# Single swaps in a minibinder against a Knr4/Smi1-like protein

The target is a Knr4/Smi1-like domain-containing protein from Pseudomonadota.

Target sequence: MRPDQYLAHLQAVYAAFQLPFDPMPPAGEQELAALVAELGPLDPDLAALWRLTASSSSDRTQPLFQRPGFVDALDLLTPAQAKARAAGMEKRAQRMWDLAGPASQDPRLSGRWWQAGWQPFASFYGDIVLLVDQHPGPEGQRGQIIAYVHDPDQIQWIAPSFGAYLQAAADSIDSDREEFLNGPLDELE

Starting binder sequence: MEELKKDIEQIKEYAKRLKDVKEGKSDEDGVSLLYAVFEFLDELGFDNAFEEEDDPFDEDNPEAELKLVENFLKRLFVRERKKYEELQQ

Folding the sequences together gives this model.
């Protein structure tokens, strides 16, 4: 699925429940260039997405993403937020290795807690982070999507590419749109 | 199991209090409420919440701070309620 198709799909999901959908304006080229200087060349689909919108709504009421098969509702990070997340993960990687050893036993994953060229792009308030992985394990693919999760801390494989992730996320959201929209629907009883 | 249910009800209670302060329906001190919420979240294991990219404190936009934390609690409530429902199956 292309980024423009995904955003149009999300707009239709929100509209079906008469909810507003107000993703932020496109990221500036200066912000994208600063991220490229830090992390290397961006995934083409991630770069295309940031050129359509810099982030989810500023009030965090309109999440854009879900881990397929979970009820998580994640926001798109701005390029500046992605850079800050990368720096934080890099700083903590040695500690995580010392505490837990490899981040995963999945052969699609390198087992590292951080690798230069990983590109954070989505977050559930820091508790779950989605990343593009440019340096997979021996059974993985360059540009695959991974997640950092907590309790326990680990890295999970999510999808073989950004486009495949967008399709899987859209399908997951469509399997129960109200569940994804529960926070925006304000259904606390 | 019973502790998870209590935690879910506390998430709901804090979200309600944050909303009421934000909307002017309560005279509760919003700053004190935010610190109580963060202490509660730390006890639940969400000490990484609102890390570097999501600082909730902004002197120029205090209503946005309350709304940001309220929205987190609403989304956390949905996630923890789903977890509780699955354990009952």
């Amino acid at each position: 699925m292309r980024p423009d198709q995904y955003l149009a799909h999300l707009q239709a999901v929100y509209a079906a429940f008469q909810l507003p959908f107000d993703p932020m304006p496109p990221a500036g080229e200066q912000e994208l260039a600063a991220l490229v200087a830090e992390l290397g060349p961006l995934d083409p689909d991630l770069a295309a997405l940031w050129r359509l919108t810099a982030s989810s709504s500023s009030d965090r009421t309109q999440p854009l993403f879900q881990r397929p098969g979970f009820v998580d509702a994640l926001d798109l990070l701005t390029p500046a937020q992605a850079k800050a997340r990368a720096a934080g993960m890099e700083k903590r990687a040695q500690r995580m290795w010392d505490l837990a050893g490899p981040a995963s036993q999945d052969p699609r994953l390198s087992g590292r807690w951080w690798q230069a060229g990983w590109q954070p792009f989505a977050s559930f308030y820091g508790d779950i982070v989605l990343l593009v992985d440019q340096h997979p394990g021996p059974e993985g693919q360059r540009g695959q999507i991974i997640a950092y999760v907590h309790d326990p801390d680990q890295i999970q494989w999510i999808a073989p590419s950004f486009g495949a992730y967008l399709q899987a996320a859209a399908d997951s959201i469509d399997s129960d749109r109200e569940e994804f929209l529960n926070g925006p629907l304000d259904e606390l009883e | 199991m019973e502790e998870l249910k209590k935690d879910i009800e506390q998430i709901k209670e804090y979200a309600k209090r944050l909303k009421d302060v934000k909307e002017g329906k309560s005279d509760e001190d919003g700053v004190s409420l935010l610190y109580a919420v963060f202490e509660f979240l730390d006890e639940l294991g969400f000490d990484n919440a609102f890390e570097e990219e999501d600082d909730p404190f902004d002197e120029d936009n205090p209503e946005a701070e309350l709304k940001l934390v309220e929205n987190f609690l609403k989304r956390l409530f949905v996630r923890e309620r789903k977890k509780y429902e699955e354990l009952q199956q």

All structures and binding effects described here are computed rather than measured, and may be mistaken.

## Phe77Tyr

Carrying Phe77Tyr, the binder probably binds no differently from the starting design, which remains the reference. In the binder's third helix, either ring rests against target Leu188, so the added hydroxyl appears to contribute little.

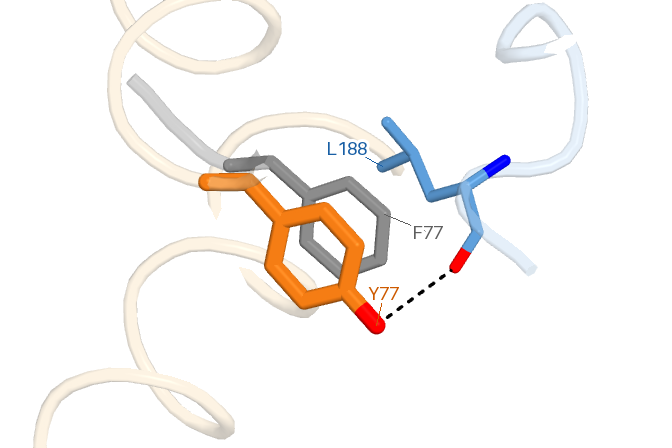
Phe77Tyr beside target Leu188, with the old side chain in gray, the new one in orange and the target in blue. Dashes in these pictures mark polar contacts in a single prediction; a bond that most other predictions lack is treated as absent in the text.

## Phe72Val

With Phe72Val introduced, predicted affinity falls sharply. Binder Phe72, also in the third helix, lies against target Phe124 and Tyr125, whereas the valine variant cannot be placed reliably on the target. A short, branched side chain probably cannot cover this aromatic patch.

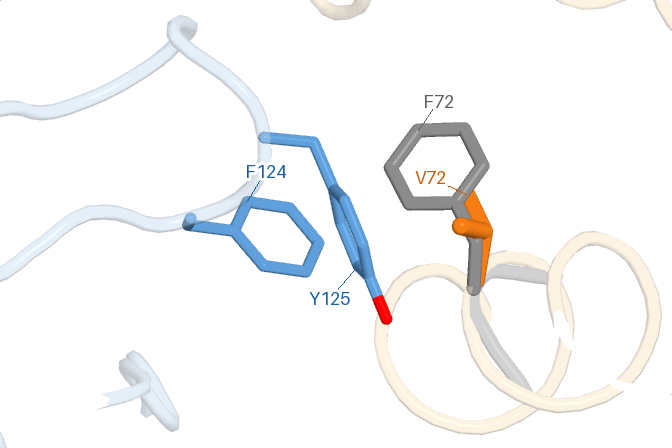
Phe72Val with target Phe124 and Tyr125.

## Arg79Ser

The Arg79Ser binder is predicted to bind more weakly than the reference. From the third helix, arginine lies along target Val71 and Phe124 and forms a salt bridge with Asp127; serine only grazes Val71. New salt bridges from binder Glu52 to target Arg92 and from binder Arg81 to target Glu187 apparently fail to compensate.

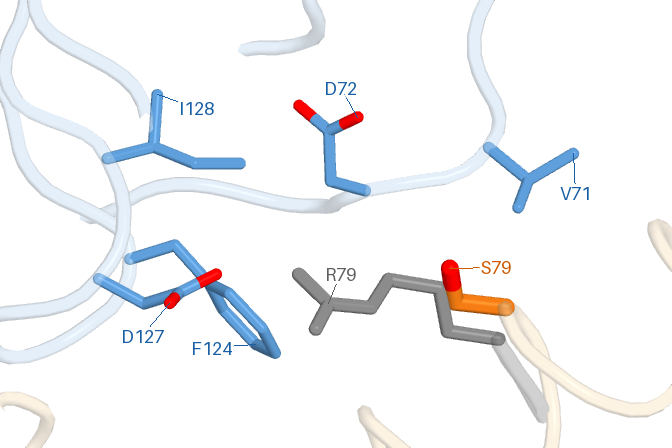
Arg79Ser with target Val71, Asp72, Phe124, Asp127 and Ile128.

## Asp54Tyr

Once Asp54Tyr is made, the binder is expected to grip the target more loosely. Asp54, in the binder's loop, pairs with target Arg60. Tyrosine removes the negative charge and adds bulk, either of which might explain why no dependable binding arrangement emerges.

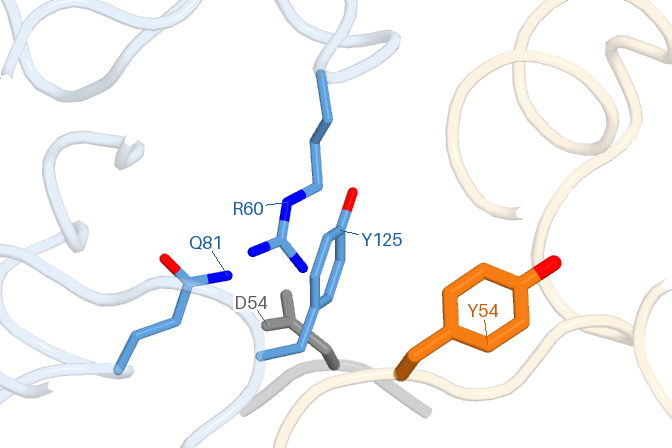
Asp54Tyr with target Arg60, Gln81 and Tyr125.

## Phe72Trp

Following Phe72Trp, modelled binding is much weaker. Tryptophan is aromatic, like the phenylalanine that contacts target Phe124 and Tyr125, yet the variant's position on the target becomes uncertain. Taken with the valine result, this suggests a site that is selective for size and shape.

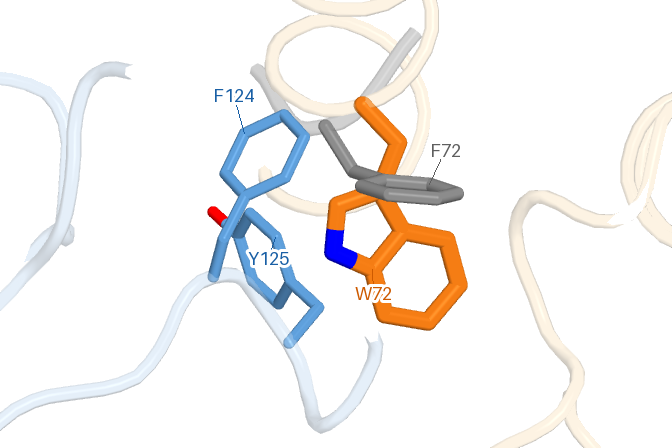
Phe72Trp with target Phe124 and Tyr125.

## Asn71Tyr

Checked in silico, Asn71Tyr looks like a large downgrade. In the binder's third helix, Asn71 hydrogen-bonds to the backbone of target Asp59. The tyrosine variant yields no trustworthy complex, perhaps because a ring cannot fit where the small amide approaches the target's main chain.

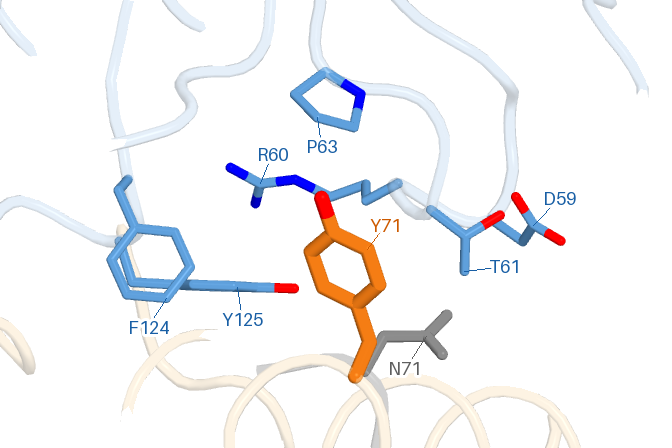
Asn71Tyr with target Asp59, Arg60, Thr61, Pro63, Phe124 and Tyr125.

## Leu68Tyr

Carrying Leu68Tyr, the binder is probably about as strong as the reference. This third-helix leucine touches target Arg60; tyrosine keeps that contact, adds a hydrogen bond to it and reaches target Tyr125. Binder Arg81 also pairs with target Glu187, but binder Phe50 loses its contact with Tyr125. The gains and the loss may cancel, and the swap is not kept.

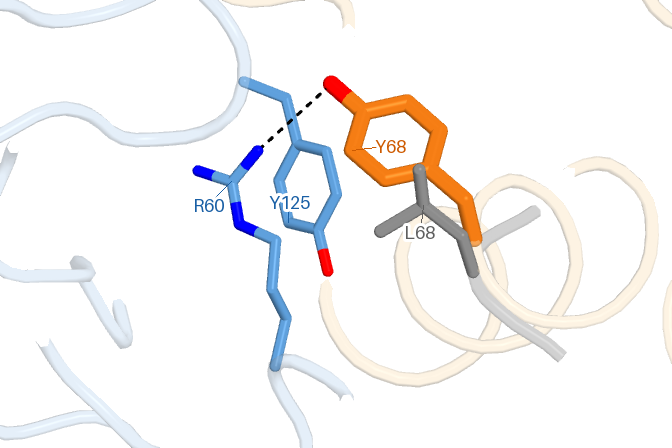
Leu68Tyr with target Arg60 and Tyr125.

## Phe50Trp

With Phe50Trp introduced, computed affinity drops. Phe50, in the binder's loop, sits against target Tyr125, while the tryptophan variant has no well-defined placement. The larger ring may be hard to accommodate here.

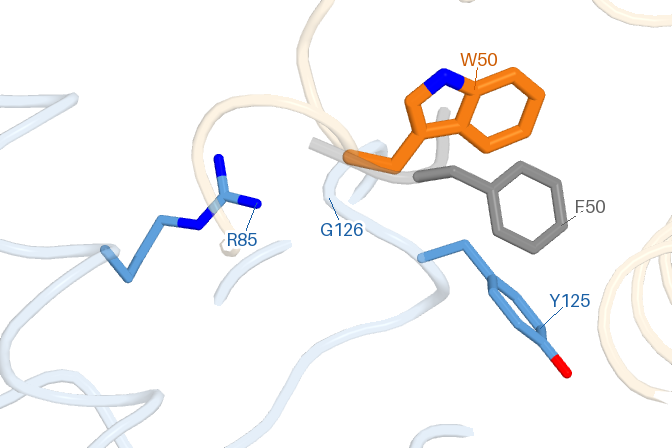
Phe50Trp with target Arg85, Tyr125 and Gly126.

## Pro56Lys

The Pro56Lys binder is predicted to bind far more strongly and becomes the reference. The loop proline makes no lasting contact, whereas lysine hydrogen-bonds to the backbone of target Ser58, and the binder shifts on the target.

Binder Asn48 leaves target His150 for hydrogen bonds with Arg85 and Arg92, and binder Glu52 pairs with target Arg60. Binder Glu53 loses its salt bridge to target Arg85, and binder Arg75 its contact with target Pro63. Removing proline's backbone constraint may let the loop settle against the target's arginines, which could matter as much as the lysine itself.

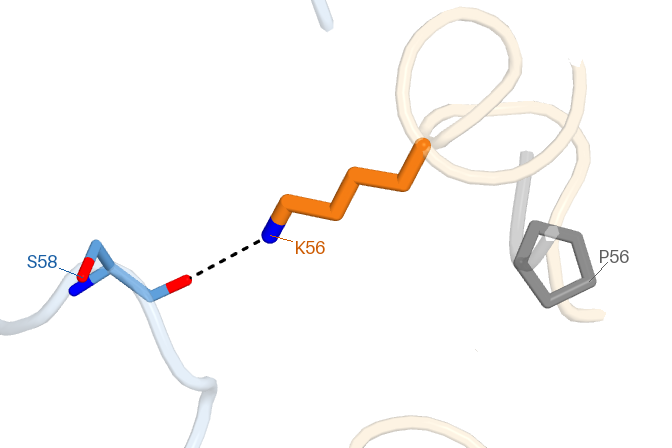
Pro56Lys with target Ser58, the old binder laid onto the new pose.

## Asn48Asp

Once Asn48Asp is made, the binder is expected to hold the target about as tightly as the reference does. This loop residue keeps its backbone hydrogen bond to target Arg85 and its packing against Arg92, and now forms salt bridges with both. The cost of stripping water from a charged group may offset the attraction. Asparagine is retained.

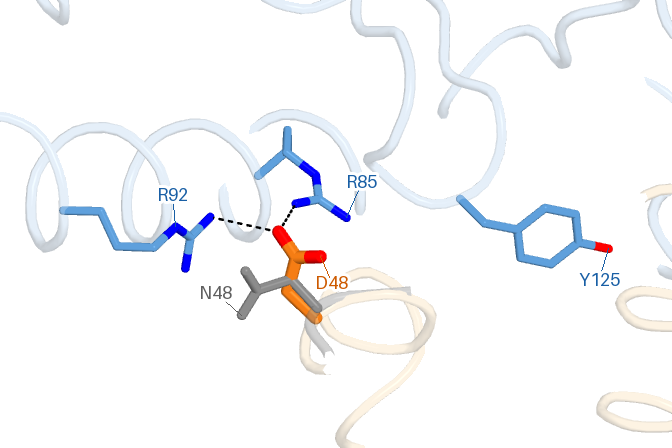
Asn48Asp with target Arg85, Arg92 and Tyr125.

## Leu68Ile

Following Leu68Ile, modelled binding is stronger, and the swap joins Pro56Lys in the reference. In the shifted complex, neither leucine nor isoleucine at this third-helix position touches the target consistently, so the contacts do not explain the gain.

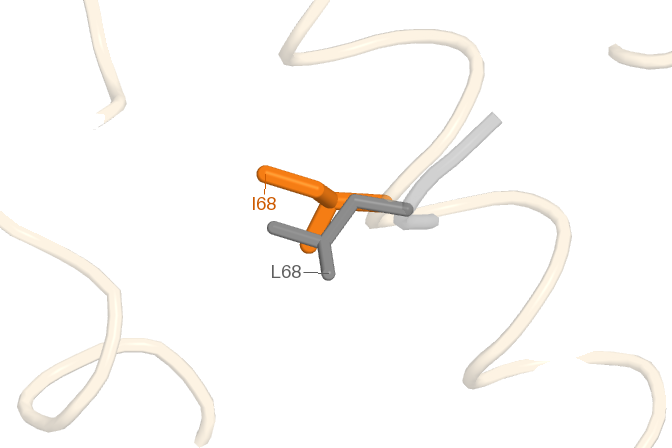
Leu68Ile, with no target residue close enough to be drawn.

## Glu51Asp

Assessed computationally, Glu51Asp looks like a major downgrade. The loop glutamate lies against target Arg85 and forms salt bridges with Arg85 and Arg92. Aspartate has the same charge but makes no persistent contact, probably because it is a methylene too short.

The binder shifts: its Asn48 moves from those arginines to target His150, and its Glu52 releases target Arg60. Binder Asp54 now touches target Gln81 and binder Asp55 pairs with Arg60, apparently without making up the loss.

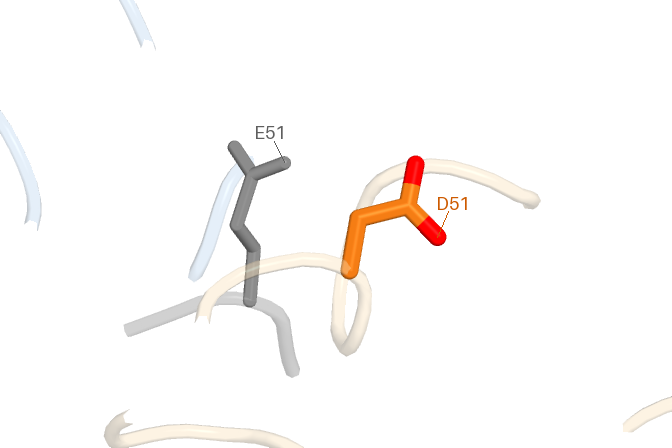
Glu51Asp, with the old binder laid onto the new pose and no target residue near enough to be drawn.

## Glu53Asp

Carrying Glu53Asp, the binder is probably weaker than the reference. The loop's salt bridge to target Arg60 survives, with added packing, but the binder shifts. Its Lys67 and Asn71 gain contacts with target Asp59 and Thr61, respectively, while its Gly45 loses a hydrogen bond to target His150 and its Asn48 those to target Arg85 and Arg92. Holding Arg60 with a shorter side chain may pull the loop out of place.

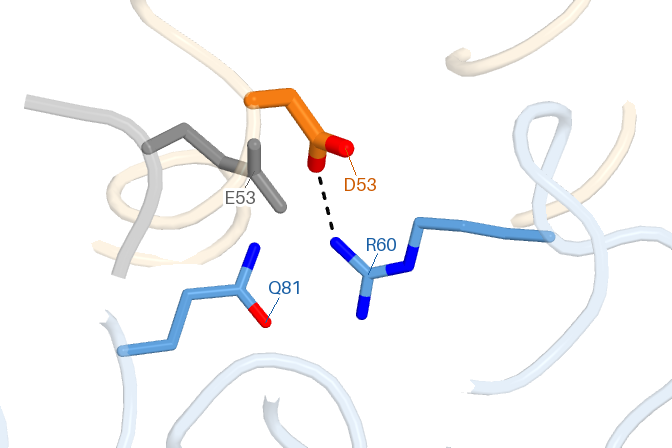
Glu53Asp with target Arg60 and Gln81.

## Glu53Arg

With Glu53Arg introduced, predicted affinity falls steeply. The salt bridge to target Arg60 disappears, and the new arginine finds no stable partner, plausibly because like charges repel. Binder Glu52 also loses Arg60, binder Glu51 its packing on target Arg85, and binder Gly45 its bond to target His150. Binder Ala49, Lys67 and Ile68 gain contacts with target Tyr125, Asp59 and Arg60, respectively, seemingly to little benefit.

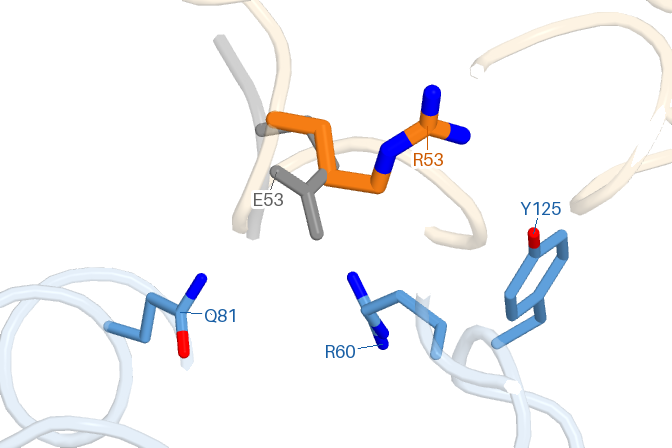
Glu53Arg with target Arg60, Gln81 and Tyr125.

## Arg75His

The Arg75His binder is predicted to bind far more weakly than the reference. From the third helix, arginine hydrogen-bonds to the backbones of target Arg60 and Ala73, pairs with Asp75 and lies against Phe124 and Tyr125. Histidine touches target Ala73, Phe124 and Gly183 and bonds to the Gly183 backbone. Shorter and mostly uncharged, it seems unable to sustain arginine's network.

The binder also shifts. Its Phe50 gains a backbone hydrogen bond with target Tyr125, its Asn48 leaves target Arg85 and Arg92 for His150, and its Gly45 loses His150.

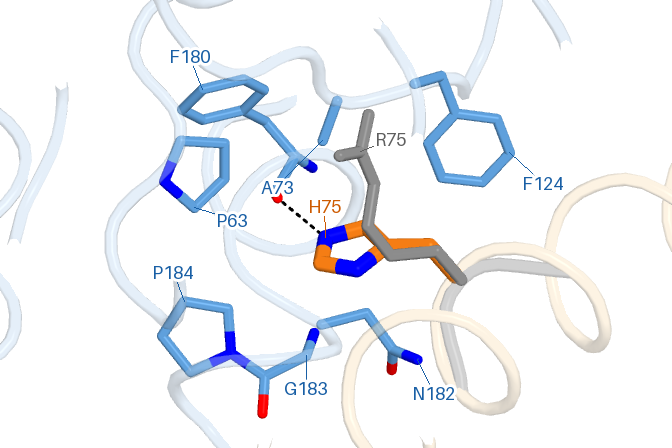
Arg75His with target Pro63, Ala73, Phe124, Phe180, Asn182, Gly183 and Pro184, the old binder laid onto the new pose.

## Pro56Lys/Leu68Ile

The best design overall carries Pro56Lys/Leu68Ile. It is predicted to bind far more strongly than the starting binder, through a confidently modelled interface. Neither new side chain is among its steady contacts, which suggests that both act indirectly.

Final binder sequence: MEELKKDIEQIKEYAKRLKDVKEGKSDEDGVSLLYAVFEFLDELGFDNAFEEEDDKFDEDNPEAELKIVENFLKRLFVRERKKYEELQQ

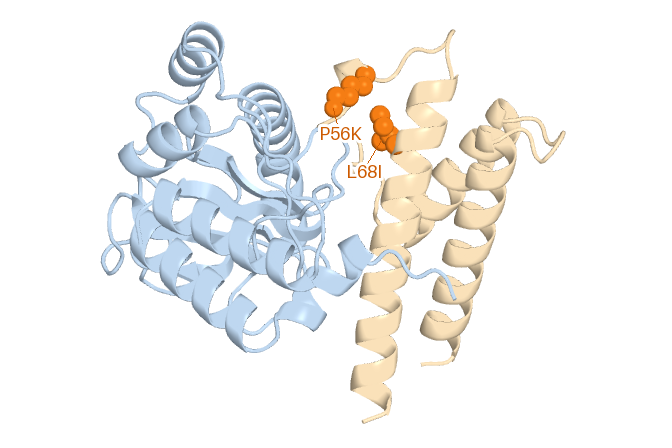
The final complex, with the target in pale blue, the binder in pale orange and the changed side chains as orange spheres.

## What the target wants from a binder

The predictions favor an acidic binder loop facing target Arg60, Arg85 and Arg92. Glutamate is preferred to aspartate at binder positions 51 and 53, and Glu52 joins the same network. Target Phe124 and Tyr125 are best met by phenylalanine at binder position 72, with another at 50 against Tyr125. The third helix should offer a small polar Asn71 to the target's backbone, and long, positive Arg75 and Arg79 to target Asp75 and Asp127.

Lysine is favored over proline at binder position 56 and isoleucine over leucine at 68, while 48 tolerates aspartate and 77 tyrosine. The predictions argue against shortening the charged side chains that carry the interface, placing a positive charge at 53, resizing either phenylalanine as tried here, or putting tyrosine at 54 or 71.